# Reading a minibinder interface on acyl-CoA dehydrogenase

Let's begin with the surface the binder covers on our target, an acyl-CoA dehydrogenase from Enterobacterales. Its strands display aromatic and aliphatic side chains, bordered by an arginine, an aspartate and a loop containing proline and glycines. Our 88-residue minibinder meets it mainly through its third and fourth helices. All structures and outcomes here are predictions, with no measured affinities behind them.

The target: MKKCVITLLVGLCCHAAIAAEREGNTFIYQKANGEIRLSAIPGNGQQATFLINTNVGMHVCEVEGIATAIADTPQHTTLEWRNENHCLITLTWGQNRVKVNANEECNSYCGMNTGNSLSGVYQ

The starting binder: NSEQYRGLPVEEKLKIAEEEFEKNKPMLKQIFKHNGVNQIPAFLFFEKWVSKLLEGLGVTAEEERAILVARLTELKQEMYKEVEVEMQ

Predicted starting complex, target first:
Amino acid sequence: MKKCVITLLVGLCCHAAIAAEREGNTFIYQKANGEIRLSAIPGNGQQATFLINTNVGMHVCEVEGIATAIADTPQHTTLEWRNENHCLITLTWGQNRVKVNANEECNSYCGMNTGNSLSGVYQ
Amino acid sequence: NSEQYRGLPVEEKLKIAEEEFEKNKPMLKQIFKHNGVNQIPAFLFFEKWVSKLLEGLGVTAEEERAILVARLTELKQEMYKEVEVEMQ
């Protein structure tokens, strides 16, 4: 009984806000309903790979690709990816966060009633 | 000119790459410190630096490129740990 209470309290402390993570060259950022994984490509300073997974209830979005850097500032690198069907994803990466902007055409990667769940700030 | 280095054995290109890394390490560290160790701009800058170094060494073969990239990535990871300690 006493051990269960102590374990519960430690568990609550361990569930405090989760910071962004890095696994080798992959950076993992999260928001309430999604995750983005961004990876640097060794020897390639122009591109990064990304994988976005989001959900609204039981409906999911999943999109992956190789984004190309289009702008740099001291605070951010902006990357762009587009498919053949006019889905445009812009990633603004820096300051321990990623701001994702996905247009309406990107809904082809999404189930029903997901809205614009790809877009947002991942931290 | 990259042609003057193209014929060098990979061992000689490795030595040059290691020397260039050490020469530039203070500047590379400052970029990581300014952008934080969890921000991609510092990592992308490093990969741009690597790309230019490999171009300057006339690296065209995939196996040769893989060897040099692997070594430079090891040096990056060591430097990244140094930066993390220095920023604590």
């Amino acid at each position: 009984m006493k051990k269960c209470v102590i374990t519960l309290l430690v568990g609550l402390c361990c569930h405090a806000a989760i910071a962004a993570e890095r696994e080798g060259n992959t950076f993992i950022y999260q928001k309430a309903n999604g995750e983005i994984r961004l990876s640097a490509i060794p020897g390639n300073g122009q591109q990064a790979t990304f994988l976005i997974n989001t959900n609204v209830g039981m409906h999911v979005c999943e999109v992956e690709g190789i984004a190309t850097a289009i702008a740099d500032t001291p605070q951010h690198t902006t990357l762009e990816w587009r498919n053949e069907n006019h889905c445009l994803i812009t990633l603004t990466w820096g300051q321990n966060r990623v701001k994702v902007n996905a247009n309406e055409e990107c809904n082809s990667y999404c189930g029903m009633n997901t809205g614009n769940s790809l877009s947002g700030v991942y931290q | 000119n990259s042609e003057q280095y193209r014929g060098l054995p990979v061992e000689e290109k490795l030595k040059i790459a290691e020397e260039e890394f050490e020469k530039n390490k203070p500047m590379l560290k400052q970029i990581f410190k300014h952008n934080g160790v969890n921000q991609i701009p510092a990592f992308l800058f490093f990969e741009k630096w690597v790309s230019k170094l490999l171009e300057g060494l006339g690296v065209t073969a995939e196996e040769e490129r893989a060897i040099l990239v692997a070594r430079l990535t090891e040096l990056k990871q060591e430097m990244y740990k140094e930066v993390e300690v220095e920023m604590q």

We compare each mutant with the working design, the best so far. Edited residues always belong to the binder.

## Glutamate 47 to arginine

Changing glutamate 47 to arginine is predicted to be severely damaging. From helix 3, Glu47 lies against the target's Ile41, Pro42 and Asn44 and hydrogen-bonds to its Gly43 backbone. Arginine may be too long for this loop, though the mutant cannot be placed reliably.

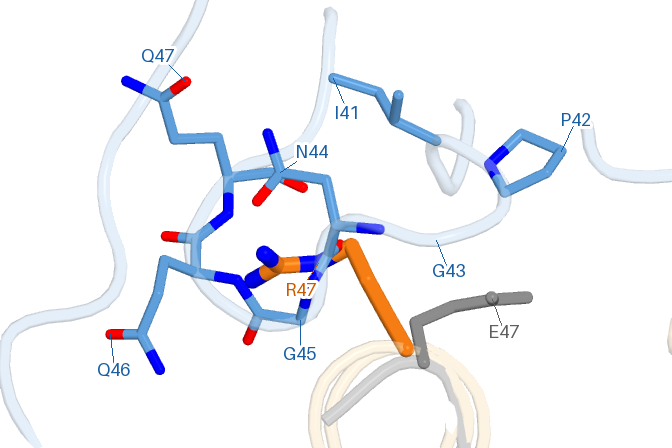
Glutamate 47 to arginine, overlaid on the earlier pose, with the old side chain gray, the new one orange and target residues Ile41 to Gln47 blue. In every panel, a dashed line is a polar contact in that particular model; the text follows the consensus of the predictions, so the two can differ.

## Lysine 48 to arginine

For lysine 48 to arginine, the predicted effect is negative. Lys48, in helix 3, touches target Gly45 and forms a salt bridge with target Asp72. Arginine keeps the charge, so shape may matter, but we have no trustworthy pose to check.

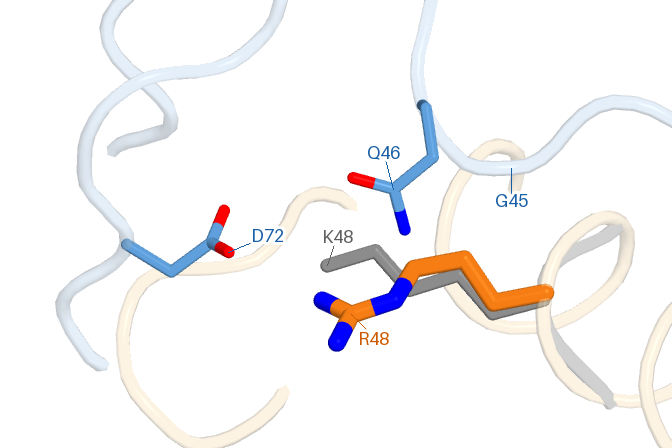
Lysine 48 to arginine, overlaid on the earlier pose near target Gly45 and Asp72.

## Tyrosine 80 to lysine

With tyrosine 80 to lysine, the mutant is less likely to bind, by the model. Tyr80, in helix 4, leans on target Arg22 and hydrogen-bonds to it. Lysine could repel that arginine, although its placement is uncertain.

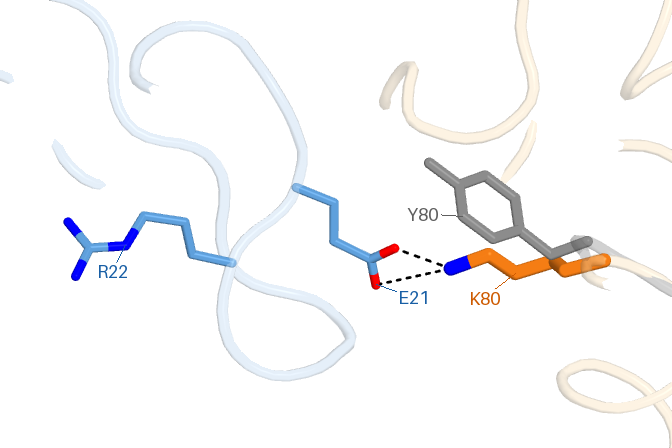
Tyrosine 80 to lysine, beside target Glu21 and Arg22.

## Leucine 44 to tyrosine, lysine 48 to asparagine

Together, leucine 44 to tyrosine and lysine 48 to asparagine are predicted to be deleterious. On helix 3, Leu44 contacts target Thr77, while Lys48 pairs with target Asp72. We add bulk and remove a charge at once, with no dependable pose to explain the result.

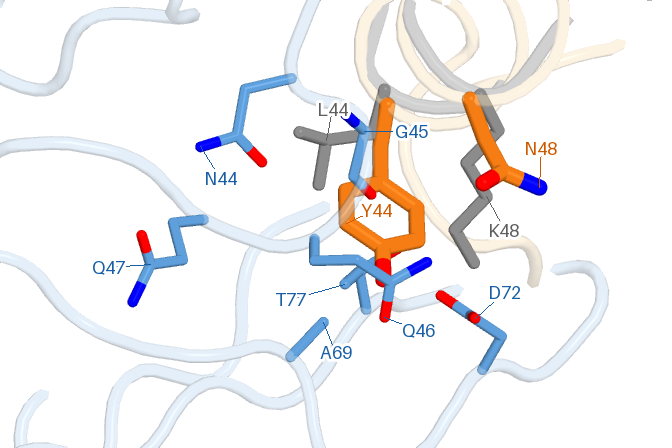
Leucine 44 to tyrosine and lysine 48 to asparagine, overlaid on the earlier pose near target Asp72 and Thr77.

## Isoleucine 40 to leucine, threonine 73 to glutamate

Isoleucine 40 to leucine with threonine 73 to glutamate is predicted to be strongly beneficial. Ile40, in helix 3, reaches only the target's Trp93; leucine also meets its Phe27, Leu38 and Ala40. In helix 4, Thr73 grazes target Pro42, whereas glutamate rests against it and hydrogen-bonds to target Asn25. Hydrophobic fit and the new bond could each contribute. Both edits enter the working design.

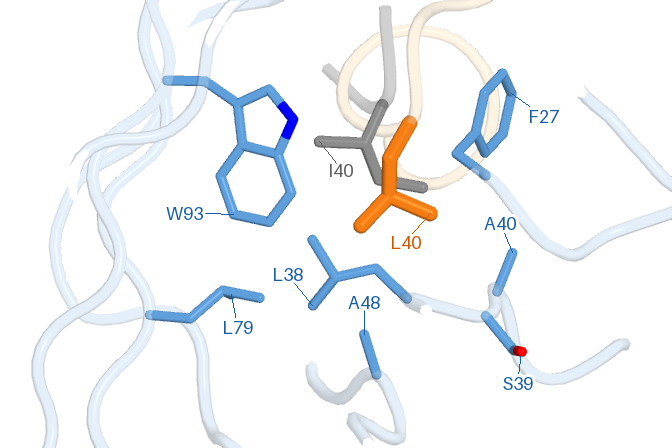
Isoleucine 40 to leucine, among target Phe27, Leu38, Ala40 and Trp93.

## Serine 51 to glutamate, valine 69 to tyrosine

The predicted effect of serine 51 to glutamate with valine 69 to tyrosine is strongly negative. Position 51's hydrogen bond moves along the target backbone from Gly43 to Gly45. Position 69 loses target Pro42, and binder Arg65 loses its bond to target Gly43. The larger side chains plausibly crowd this loop.

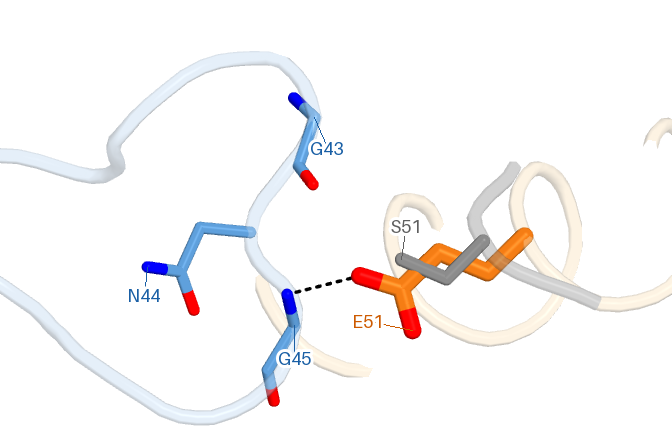
Serine 51 to glutamate, beside target Gly43, Asn44 and Gly45.

## Phenylalanine 45 to methionine

Phenylalanine 45 to methionine is predicted to be neutral. The ring, on helix 3, lies against target Pro74, while methionine finds no lasting partner. That contact apparently contributes little. The working design stays as it is.

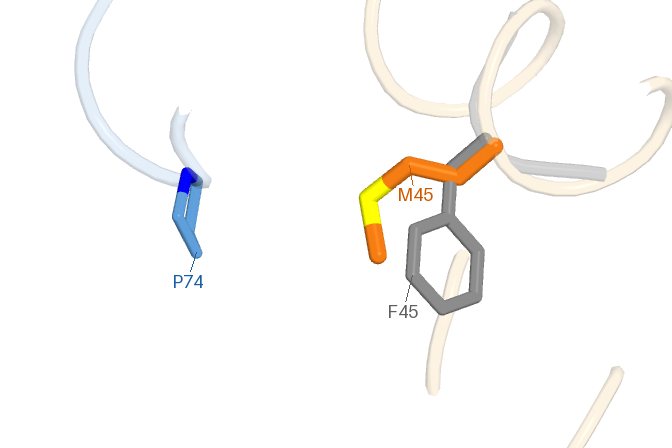
Phenylalanine 45 to methionine, near target Pro74.

## Asparagine 38 to phenylalanine

By the model, asparagine 38 to phenylalanine makes binding less likely. From a binder loop, Asn38 hydrogen-bonds to the target's Ala20 backbone and touches its Phe27. Phenylalanine only brushes target Arg22, and neighboring binder residues lose contacts too. A small polar group seems better suited here.

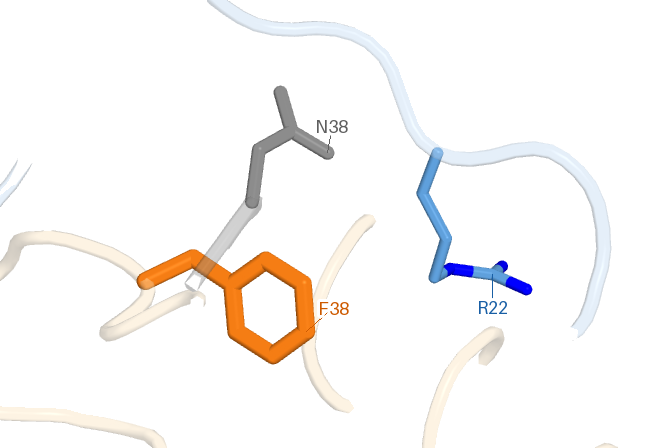
Asparagine 38 to phenylalanine near target Arg22, with the old binder overlaid on the new pose.

## Phenylalanine 43 to aspartate

Phenylalanine 43 to aspartate is predicted to be highly deleterious. Phe43, in helix 3, covers target Asn25, Phe27 and Ala40; aspartate retains only Phe27. The binder shifts, and its Glu73 loses the bond to target Asn25. Placing a charge against this largely nonpolar patch is probably costly.

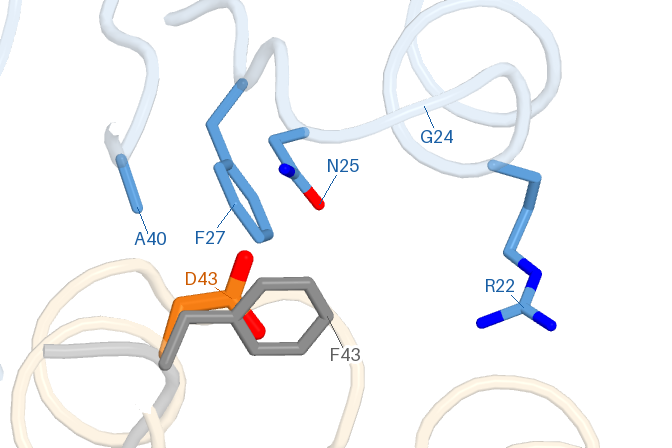
Phenylalanine 43 to aspartate, facing target Asn25, Phe27 and Ala40.

## Phenylalanine 43 to histidine

Phenylalanine 43 to histidine is predicted to be tolerated, with no clear change. Histidine also retains only target Phe27, so those lost contacts alone cannot explain aspartate's penalty. A mostly uncharged ring may suffice, perhaps helped by new contacts from binder Asn38 and Gln39 to target Arg22 and Tyr29, respectively. We keep Phe43.

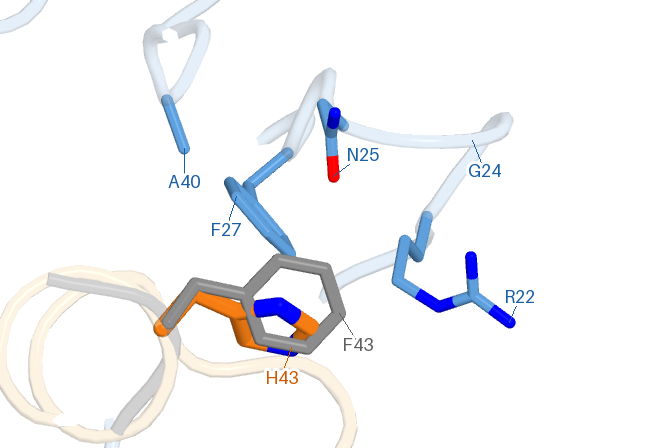
Phenylalanine 43 to histidine, facing target Asn25, Phe27 and Ala40.

## Phenylalanine 45 to lysine, tyrosine 80 to isoleucine

Combining phenylalanine 45 to lysine with tyrosine 80 to isoleucine is predicted to be advantageous. Lys45 trades the target's Pro74 for a salt bridge with its Asp72 and hydrogen bonds to its Thr77 and Thr73 backbone. Position 80 largely releases target Arg22, which now bonds to binder Val37 and Asn38. Either polar network might explain the gain, and both edits carry forward.

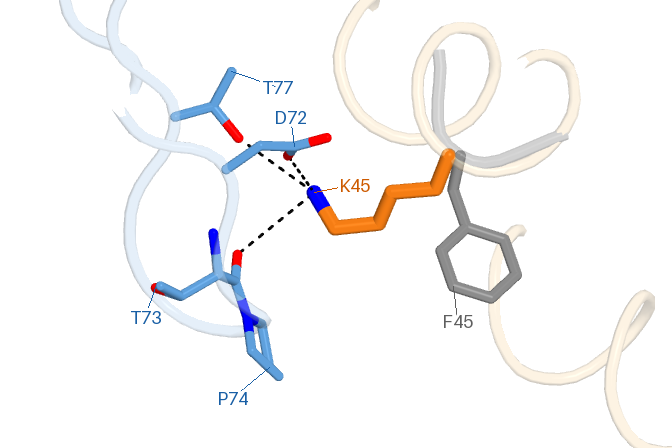
Phenylalanine 45 to lysine, beside target Asp72, Thr73, Pro74 and Thr77.

## Glutamate 47 to asparagine

Glutamate 47 to asparagine has a positive predicted effect. Glutamate hydrogen-bonds to the target backbone at Gly43; asparagine does so at Ile41, Gly43 and Asn44. Its short amide both donates and accepts hydrogen bonds, which probably suits exposed backbone better than the longer glutamate or arginine. Asn47 joins the working design.

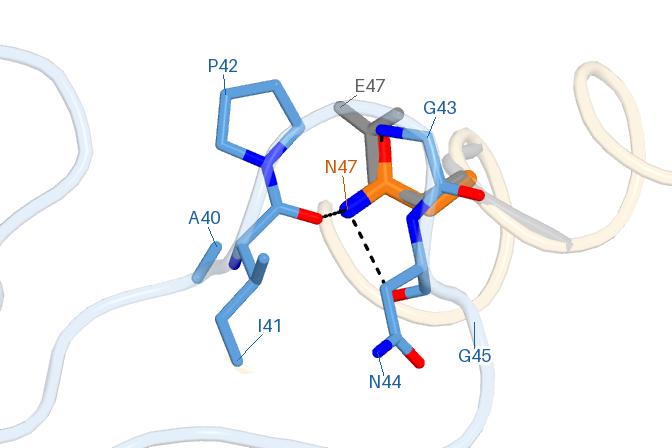
Glutamate 47 to asparagine, along target Ala40 to Gly45.

## Leucine 40 to isoleucine, isoleucine 80 to tryptophan

With leucine 40 to isoleucine and isoleucine 80 to tryptophan, the mutant is far less likely to bind, by the model. Ile40 keeps most hydrophobic partners but loses target Ala48 and its own backbone's bond to target Tyr29. Trp80 settles against target Arg22 and Phe27, while binder Val37 and Phe43 lose Arg22. Altered branching, an intruding ring, or both could be responsible.

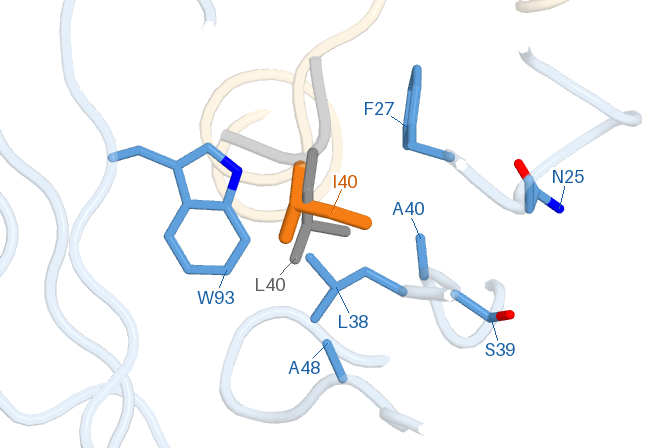
Leucine 40 to isoleucine, among target Phe27, Leu38, Ala48 and Trp93.

## Leucine 44 to valine

Leucine 44 to valine is predicted to be very damaging. Leucine now spans target Gly45 and Leu79, but valine reaches only Gly45. Binder Lys45 also loses its bond to target Thr77, and the binder loop loses contacts with target Arg22. Valine appears too short to support this arrangement.

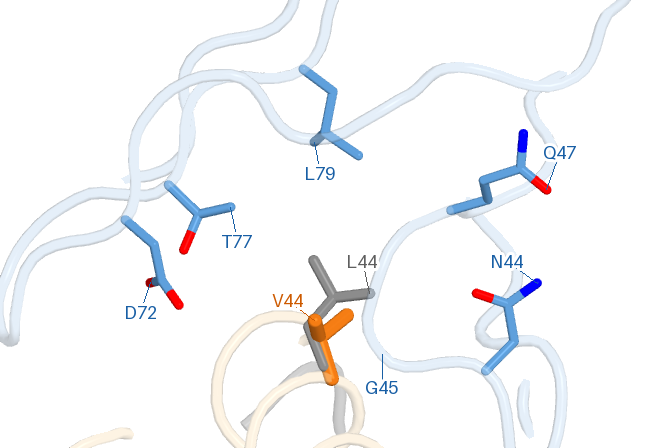
Leucine 44 to valine, near target Gly45, Thr77 and Leu79.

## Glutamine 39 to aspartate, phenylalanine 43 to histidine

Glutamine 39 to aspartate plus phenylalanine 43 to histidine is predicted to be deleterious. In the binder loop, Gln39 hydrogen-bonds to target Tyr29 and contacts target Asn96; aspartate merely skims them. His43 again keeps only target Phe27. Histidine's earlier tolerance casts suspicion on Asp39, but the working design has since changed.

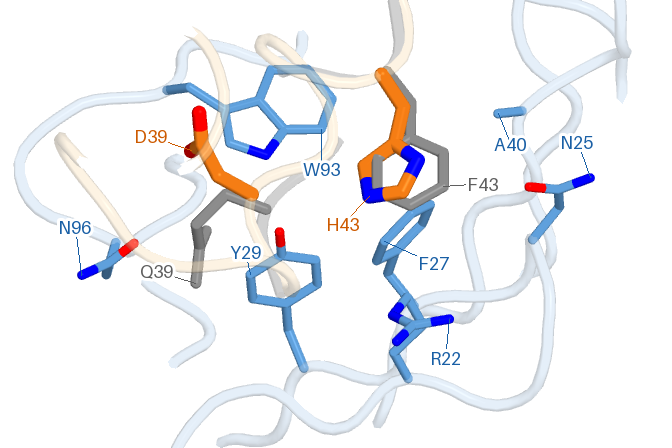
Glutamine 39 to aspartate and phenylalanine 43 to histidine, near target Phe27, Tyr29 and Asn96.

## Proline 41 to arginine

For proline 41 to arginine, the predicted effect is sharply negative. Pro41, early in helix 3, sits against target Thr77 and Trp93. Arginine gains a salt bridge with target Asp72 but leaves Thr77, and binder Gln39 loses target Tyr29. Proline's rigidity may help position the preceding loop.

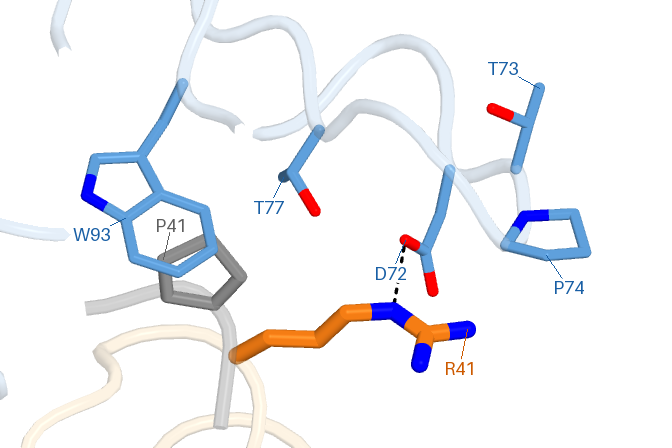
Proline 41 to arginine, near target Asp72, Thr77 and Trp93.

## Valine 37 to tyrosine, glutamate 84 to leucine

Valine 37 to tyrosine with glutamate 84 to leucine is predicted to be neutral. Target Arg22 loses its hydrogen bonds to the binder loop and its salt bridge with Glu84 on helix 4. The contacts don't explain why this costs so little. Neither edit is kept.

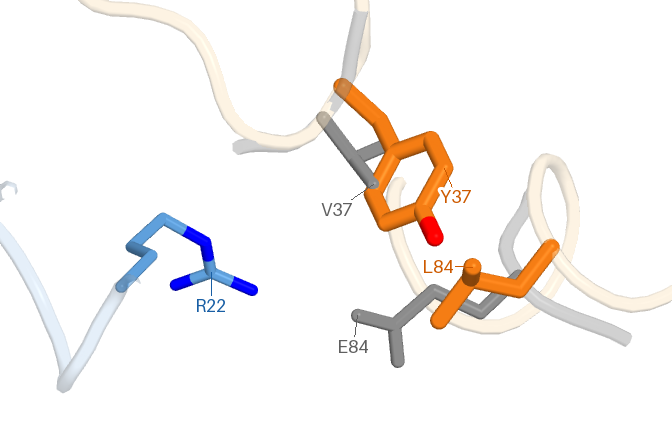
Valine 37 to tyrosine and glutamate 84 to leucine, around target Arg22.

## Leucine 44 to phenylalanine, lysine 48 to leucine

Pairing leucine 44 to phenylalanine with lysine 48 to leucine is predicted to be damaging. Phe44 touches more of the target, including Thr77 and Trp93, yet misses Leu79. Leu48 gives up the salt bridge with target Asp72, and the binder loop loses bonds to target Arg22 and Tyr29. Broader packing apparently fails to repay those losses.

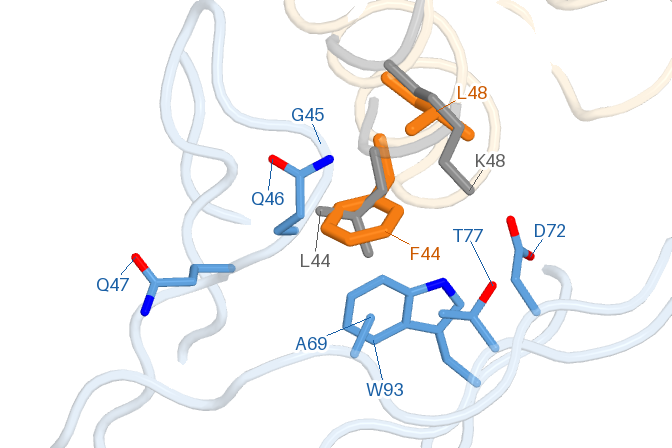
Leucine 44 to phenylalanine and lysine 48 to leucine, near target Gly45, Asp72, Thr77 and Trp93.

## What this target wants

The best design overall carries isoleucine 40 to leucine, phenylalanine 45 to lysine, glutamate 47 to asparagine, threonine 73 to glutamate and tyrosine 80 to isoleucine. By the model, it is far more likely to bind than the start, with a confidently predicted interface.

Its sequence: NSEQYRGLPVEEKLKIAEEEFEKNKPMLKQIFKHNGVNQLPAFLKFNKWVSKLLEGLGVTAEEERAILVARLEELKQEMIKEVEVEMQ

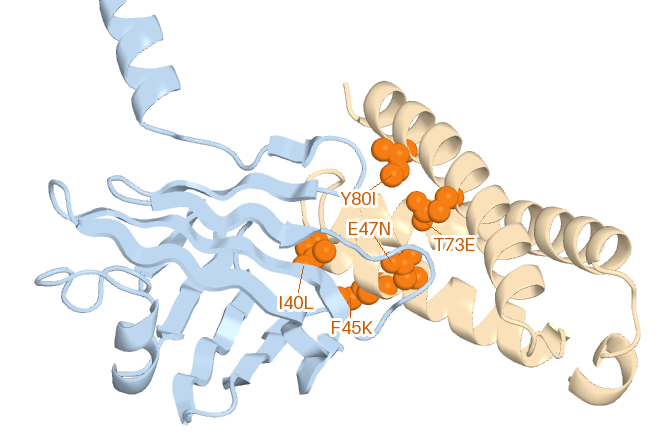
The final complex, with the target pale blue, the binder pale orange and side chains that differ from the start as orange spheres.

So what do we take away? The predictions favor a nonpolar center: leucine at 40 against target Phe27 and Trp93, proline at 41, an uncharged ring at 43, and leucine at 44 reaching target Leu79.

Around it, they favor polar partners. Binder Asn47 bonds to the backbone around target Gly43, with compact Ser51 and Val69 nearby. Binder Lys45 and Lys48 face target Asp72, while binder Asn38, Gln39 and Glu73 bond to target Arg22, Tyr29 and Asn25, respectively. Among the gains, only Asn47 is tested alone; the others come in pairs.

The predictions argue against arginine at 41, 47 or 48, aspartate at 43, valine at 44, phenylalanine at 38, and enlarging 51 and 69 together. Whenever an edit adds a contact, look at what the rest of the interface gives up for it.